# Reading the interface of a minibinder for a nucleotidyltransferase domain

The target is a polymerase beta nucleotidyltransferase domain-containing protein from Bacteroidales, possibly one domain of it: MDKEQAIKLAQRYKAVVAERLPLKALYLYGSYSKGNHTEDSDIDIAVVVERMSDNYFEDTPLLWKLKRKVSNLIEPVLLTEDTNNPLYADILKTGILI

The starting design is a 75-residue minibinder: MSEMEKLKAEIERLRKIAKKYGFKYVILIARSPDKPLRVAVNPKTGKTLLFKTYEEAKKIAKKYFGYPFTVFFLQ

Predicted complex (target, then binder):
Amino acid sequence: MDKEQAIKLAQRYKAVVAERLPLKALYLYGSYSKGNHTEDSDIDIAVVVERMSDNYFEDTPLLWKLKRKVSNLIEPVLLTEDTNNPLYADILKTGILI
Amino acid sequence: MSEMEKLKAEIERLRKIAKKYGFKYVILIARSPDKPLRVAVNPKTGKTLLFKTYEEAKKIAKKYFGYPFTVFFLQ
């Protein structure tokens, strides 16, 4: 799968997730954002919410449930805007805002 | 104590360890999207898997677990 196809799937996932979570932003990151993906690469998606609710540990399994509507290659991670998290800081530098 | 309360308590314990020893991430897993998240452990020792980098945590989670997972930031 090429980068353009991964972006299309990320856009579909964004629409599905936005119906269920207070989505602030969604990024494509990892190999597709860096251009070193293979055909079997996972589609790494960061789902950013403004604030973690008491339901954080229920929302993560929901993201894995929702990817089935789009693609099983999607690997979601649920984040807030916390620049102390090195993953989030890296996504801000190299991720593709969807 | 509910399963959610047990998970939150374990996360708070791990945050203290992570701060003391410089770890940043833990793997949370579930058997399916309809099952509660749990802290991933080494199945032979029972010891919690802790990581200093996201990349190492994700590599291990993908290599050794076929379940829904997240790499959780402890701080």

The target's site includes a helical face bearing Tyr56, Phe57, Thr60, Pro61, Trp64, Lys65 and Arg68. It also takes in an acidic patch (Asp42, Asp44 and Glu75), Tyr29, and the stretch from Asn84 to Leu87. All structures and outcomes here are computed, so effects on binding are informed guesses rather than measurements.

Each variant is made from the running best, initially the starting design, and compared with it. Changed residues always belong to the binder.

## Tyrosine 54 to leucine

Tyr54, in the second helix, hydrogen-bonds to target Tyr29 and rests against target Leu87. Leucine brings a predicted loss. It still reaches Leu87 but cannot make the hydrogen bond, and binder Lys24 and Tyr25 lose their hold on target residues 85 to 87. The tyrosine probably steadies this whole edge.

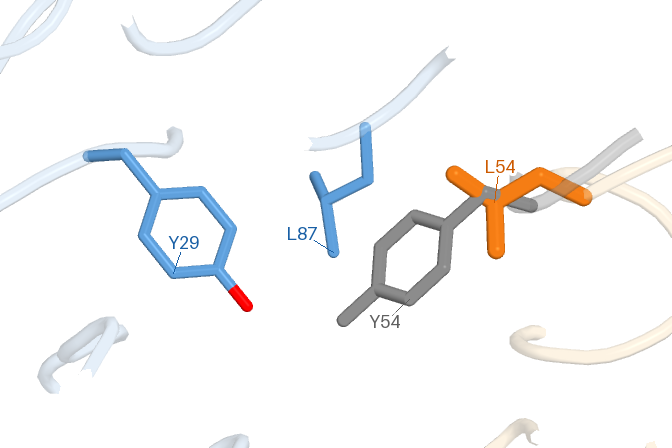
Tyrosine 54 to leucine beside target Tyr29 and Leu87, with the old side chain gray, the new one orange and target residues blue. Throughout, dashed lines are the polar contacts of just the one model drawn; only those that persist from model to model count as bonds in the text.

## Lysine 62 to arginine, threonine 70 to asparagine

Lys62, in the second helix, pairs with target Asp42 and touches Glu75, while Thr70, in the second strand, lies against target Thr60. Predicted binding holds level. Arg62 forms salt bridges across the acidic patch, and Asn70 adds hydrogen bonds to target Tyr56 and the Leu78 backbone. Extra polar contacts may only repay the cost of shedding water.

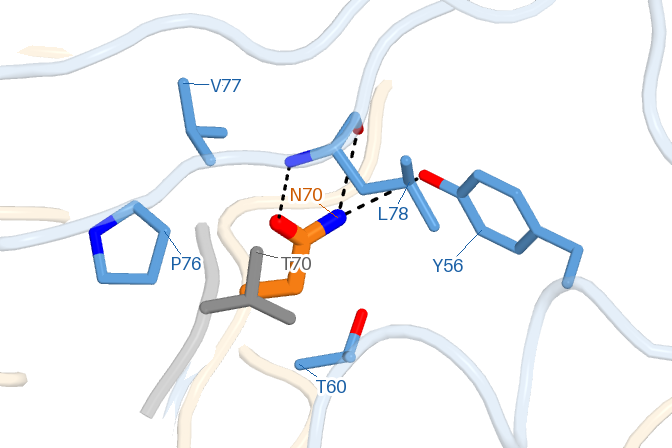
Threonine 70 to asparagine, with target Tyr56, Thr60 and Leu78.

## Leucine 28 to isoleucine, phenylalanine 73 to aspartate

Leu28, in the first strand, contacts target Phe57, and Phe73, in the second, covers target Asn84, Asn85 and Pro86. The pair gives a large predicted loss, with no reliable placement of the binder. Swapping a ring for a small charged group is the more drastic change, though this variant cannot separate them.

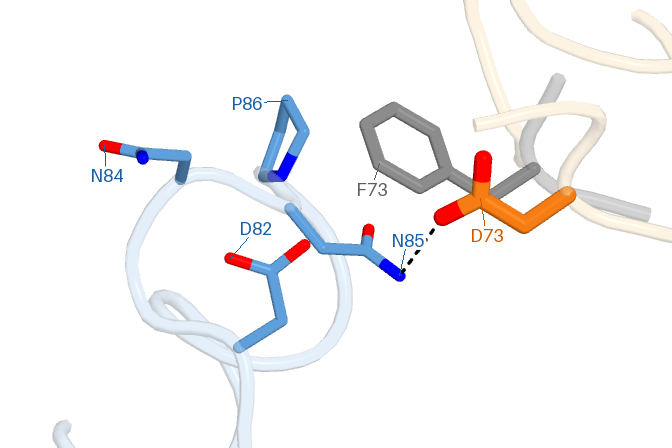
Phenylalanine 73 to aspartate, near target Asp82, Asn84, Asn85 and Pro86.

## Leucine 28 to isoleucine

Here Leu28, the neighbor of target Phe57, changes alone. The prediction is essentially unchanged. Isoleucine keeps that hydrophobic contact, which points to Asp73 as the likely trouble in the previous variant.

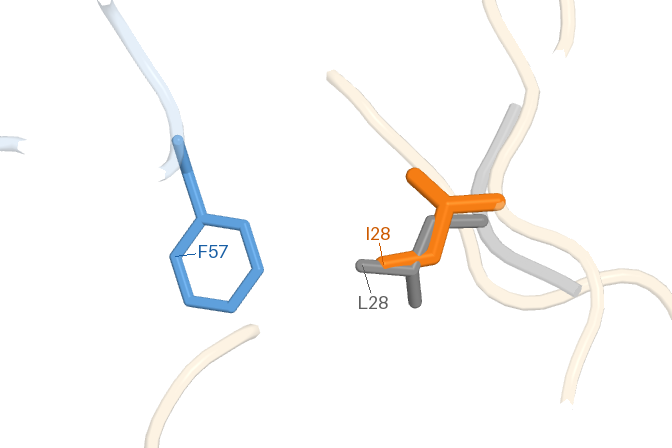
Leucine 28 to isoleucine, next to target Phe57.

## Lysine 58 to asparagine, phenylalanine 73 to arginine

Lys58, in the second helix, pairs with target Asp44 and Glu75, and Phe73 lies over target residues 84 to 86. A large predicted loss follows. Asn58 makes no lasting contact. Arg73 finds target Asp82 but keeps only Asn85 of the old packing, and binder Lys24 and Tyr25 lose contacts nearby. Either the missing charge or the missing ring could be responsible.

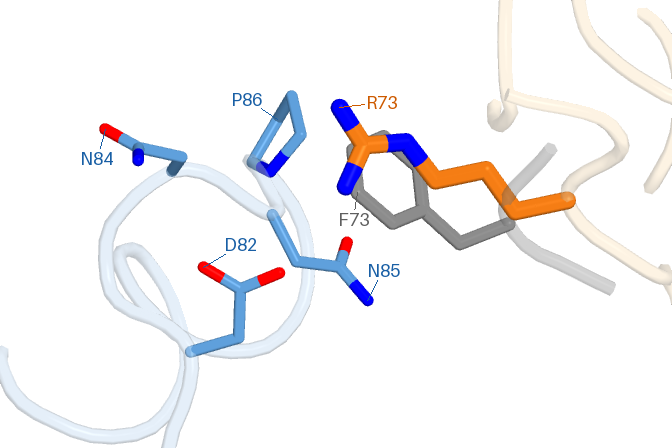
Phenylalanine 73 to arginine, with target Asp82, Asn84, Asn85 and Pro86.

## Tyrosine 54 to lysine

Tyr54 spans target Tyr29 and Leu87. With lysine the predicted loss is large, and the binder has no dependable docked position. Like leucine, lysine lacks the ring and hydroxyl, and it may also put a charge beside nonpolar Leu87.

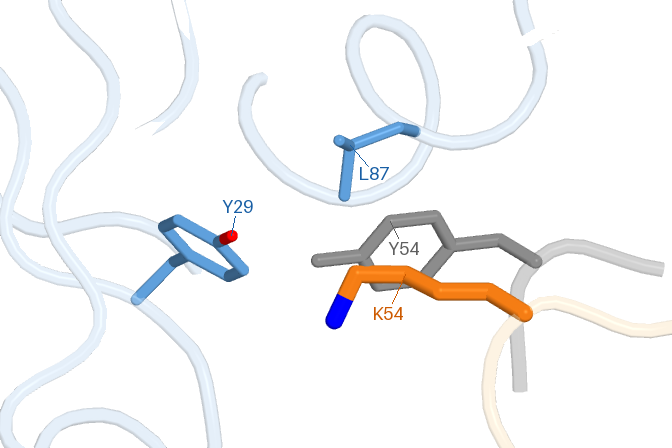
Tyrosine 54 to lysine, near target Tyr29 and Leu87.

## Leucine 28 to methionine

Leu28 sits against target Phe57. Methionine yields neither a predicted gain nor a loss. It touches the same ring, so this position seems to accept hydrophobic side chains of several shapes.

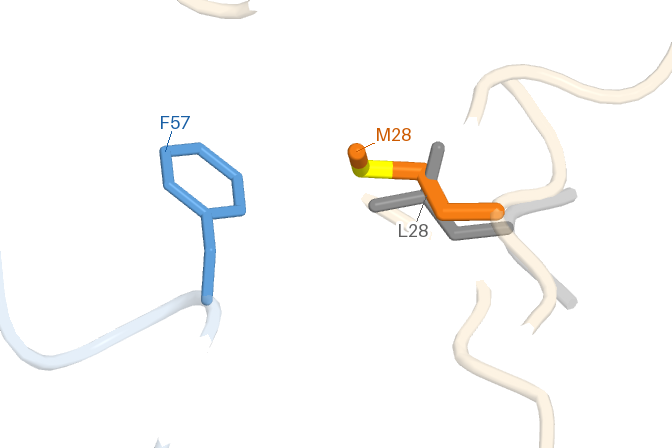
Leucine 28 to methionine, beside target Phe57.

## Lysine 8 to glutamate, lysine 24 to glycine

Lys8, in the first helix, leans on target Phe57, and Lys24, in a loop, touches target Pro86. Together the changes cause a large predicted loss. Glu8 still meets Phe57, but Gly24 loses its contact, and binder Tyr25 no longer bonds to the target Leu87 backbone. Glutamate may be repelled by target Asp54, or glycine may loosen the loop.

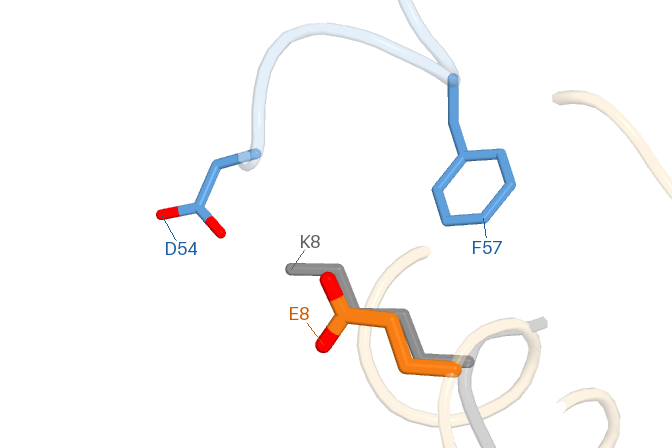
Lysine 8 to glutamate, with target Asp54 and Phe57.

## Threonine 70 to serine

Thr70 rests on target Thr60. Serine leaves predicted binding about where it was. It trades that packing for a hydrogen bond to target Tyr56, apparently an even exchange.

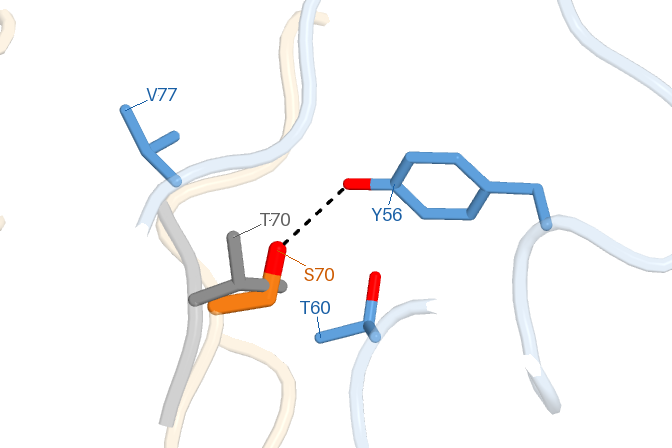
Threonine 70 to serine, with target Tyr56, Thr60 and Val77.

## Leucine 49 to tyrosine, proline 68 to aspartate

Leu49, in a loop, has no stable target contact, while Pro68, in the second strand, touches target Trp64. The result is a predicted gain, and both changes enter the running best. Asp68 stays against Trp64 and adds a salt bridge to target Arg68. That charge pairing is a plausible cause, although Tyr49, still without a stable contact, could help through the fold.

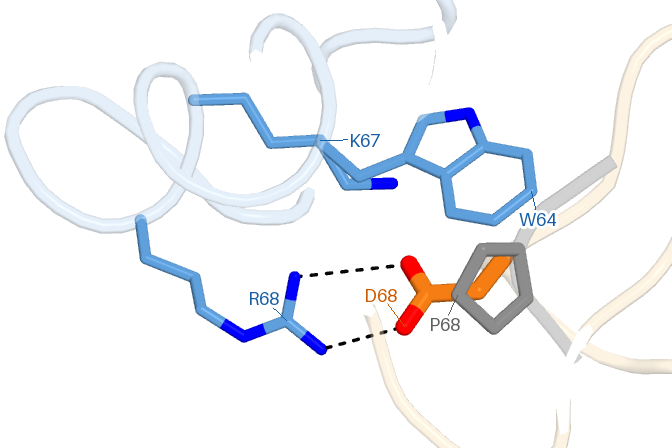
Proline 68 to aspartate, near target Trp64, Lys67 and Arg68.

## Methionine 4 to lysine, threonine 70 to serine

Met4, in the first helix, contacts target Phe57, and Thr70 now touches both Thr60 and Trp64 of the target. The prediction hardly moves. Lys4 bonds to target Glu58 and the Asp54 backbone, and Ser70 again finds Tyr56. The polar contacts appear only to offset the packing given up.

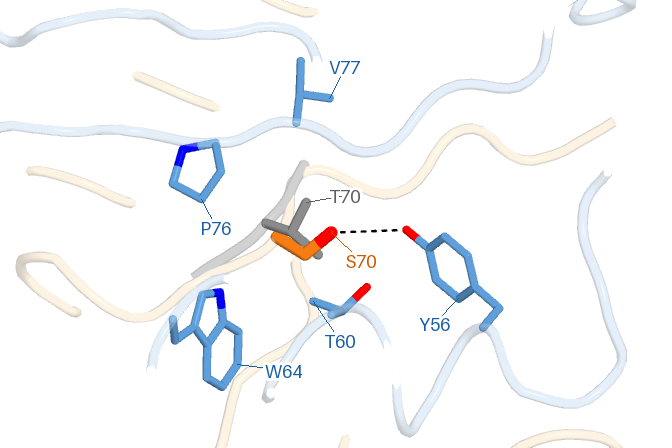
Threonine 70 to serine, with target Tyr56, Thr60 and Trp64.

## Leucine 28 to methionine, leucine 37 to glutamine

Leu28 meets target Phe57, and Leu37, in a loop, nestles among target Phe57, Pro61 and Trp64. This variant shows a large predicted loss. Met28 keeps its contact. Gln37 still touches Pro61 and Trp64 but swaps packing on Phe57 for a hydrogen bond to its backbone. Since methionine alone was tolerated earlier, a polar amide in this greasy spot is the likelier cause.

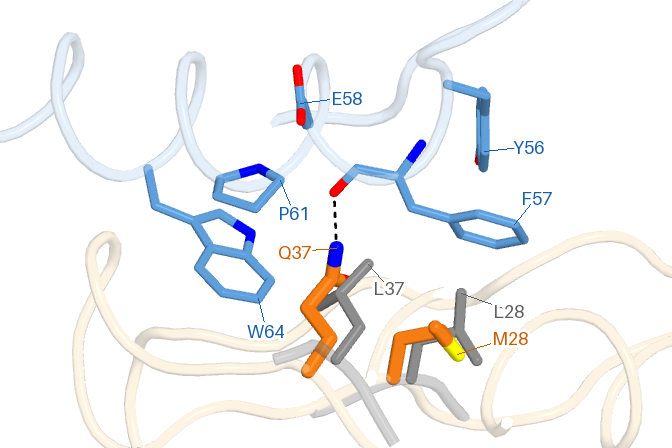
Leucine 37 to glutamine and leucine 28 to methionine, with target Phe57, Pro61 and Trp64.

## Proline 43 to alanine

Pro43 lies in a loop with no lasting target contact. Alanine is neutral in the prediction. It makes no contact either, and the loop seems to manage without proline's rigidity.

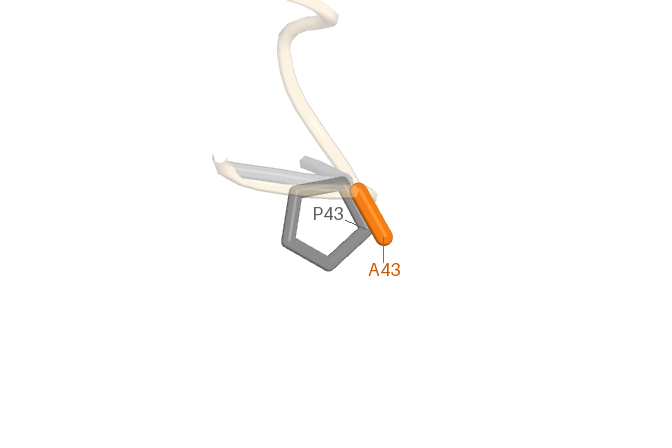
Proline 43 to alanine, with no target residue close enough to draw.

## Phenylalanine 73 to asparagine

Phe73 covers target Asn84, Asn85 and Pro86. Changing it alone produces a predicted loss. Asn73 only grazes Asn85, and binder Tyr25 loses its contacts with that residue. As the aspartate and arginine variants also suggest, this polar-looking stretch seems to prefer a broad nonpolar ring.

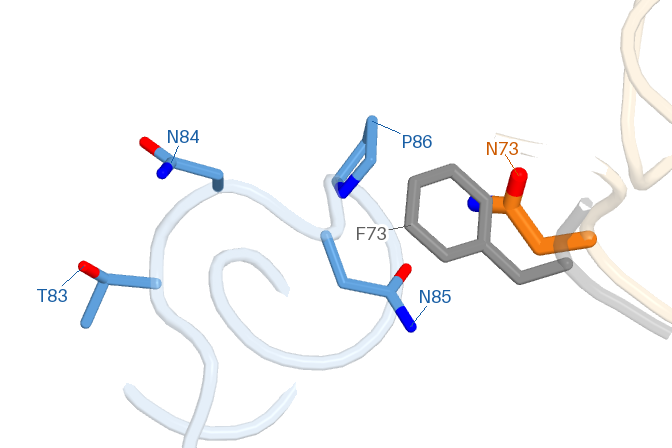
Phenylalanine 73 to asparagine, beside target Thr83, Asn84, Asn85 and Pro86.

## Leucine 37 to aspartate, phenylalanine 69 to leucine

Leu37 contacts target Phe57, Pro61 and Trp64. Phe69, in the second strand, touches target Glu75 and hydrogen-bonds through its backbone to Trp64. The predicted loss is large, and no trustworthy complex emerges. Burying a charge at 37 would be costly, in keeping with the glutamine result, but Leu69 may contribute too.

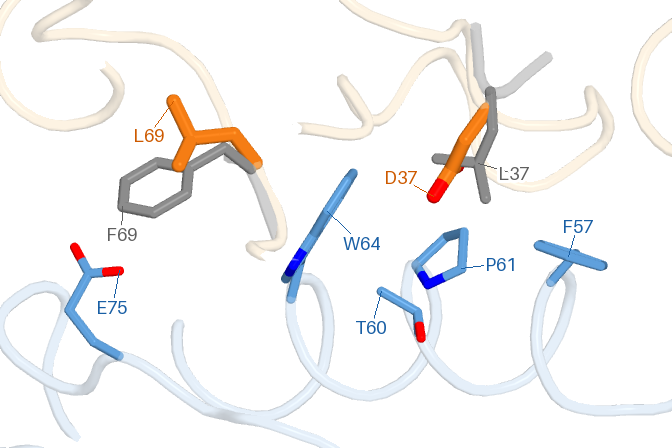
Leucine 37 to aspartate and phenylalanine 69 to leucine, laid onto the earlier design's pose with target Phe57, Pro61, Trp64 and Glu75.

## Phenylalanine 69 to arginine

Phe69 holds its ring against target Glu75 while its backbone bonds to Trp64. Arginine delivers a predicted gain and joins the running best. It keeps both interactions and forms salt bridges with target Asp42 and Glu75, while binder Lys62 gives up its pairing with Glu75. A long, positive side chain probably suits this acidic patch better than a neutral ring.

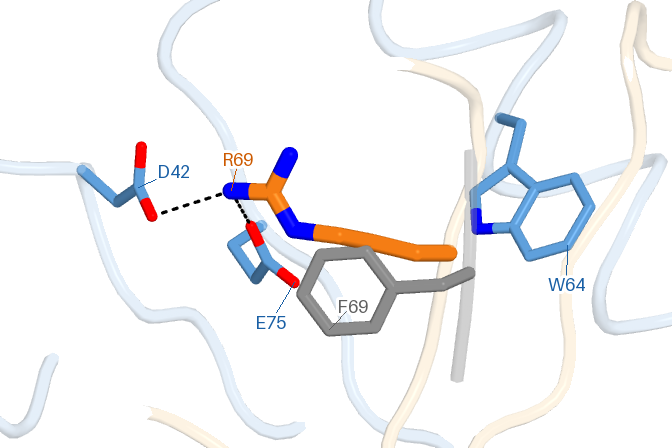
Phenylalanine 69 to arginine, with target Asp42, Trp64 and Glu75.

## The best design

The overall best carries leucine 49 to tyrosine, proline 68 to aspartate and phenylalanine 69 to arginine. It shows a predicted gain over the start, with a confidently modelled interface.

Its sequence is: MSEMEKLKAEIERLRKIAKKYGFKYVILIARSPDKPLRVAVNPKTGKTYLFKTYEEAKKIAKKYFGYDRTVFFLQ

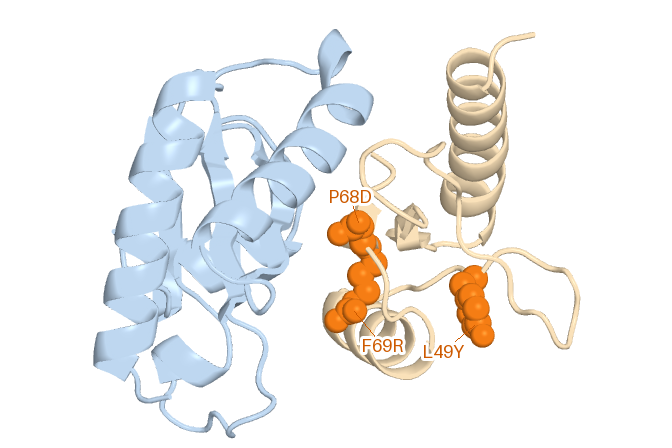
The final complex, with the target pale blue, the binder pale orange and the side chains that differ from the start as orange spheres.

## What this target wants

The predictions favor hydrophobic cover for target Phe57 and Trp64. Binder Met4, Leu7, Ile11, Leu28, Leu37 and Phe72 gather around Phe57. Position 28 accepts isoleucine or methionine, whereas position 37 seems to need a nonpolar side chain such as leucine.

They also favor keeping tyrosine at 54, against target Tyr29 and Leu87, and phenylalanine at 73, over target residues 84 to 86, with binder Tyr25 alongside. Position 70 tolerates several small polar residues.

Charges score best where they complement the target: arginine at 69, with lysines at 58 and 62, toward the acidic patch, and probably aspartate at 68 toward target Arg68. The changes to avoid, by these predictions, are polar or charged groups at 37 and 73, loss of the tyrosine at 54, and the combination of glutamate at 8 with glycine at 24. A new hydrogen bond or salt bridge that merely replaces good packing brings no expected benefit.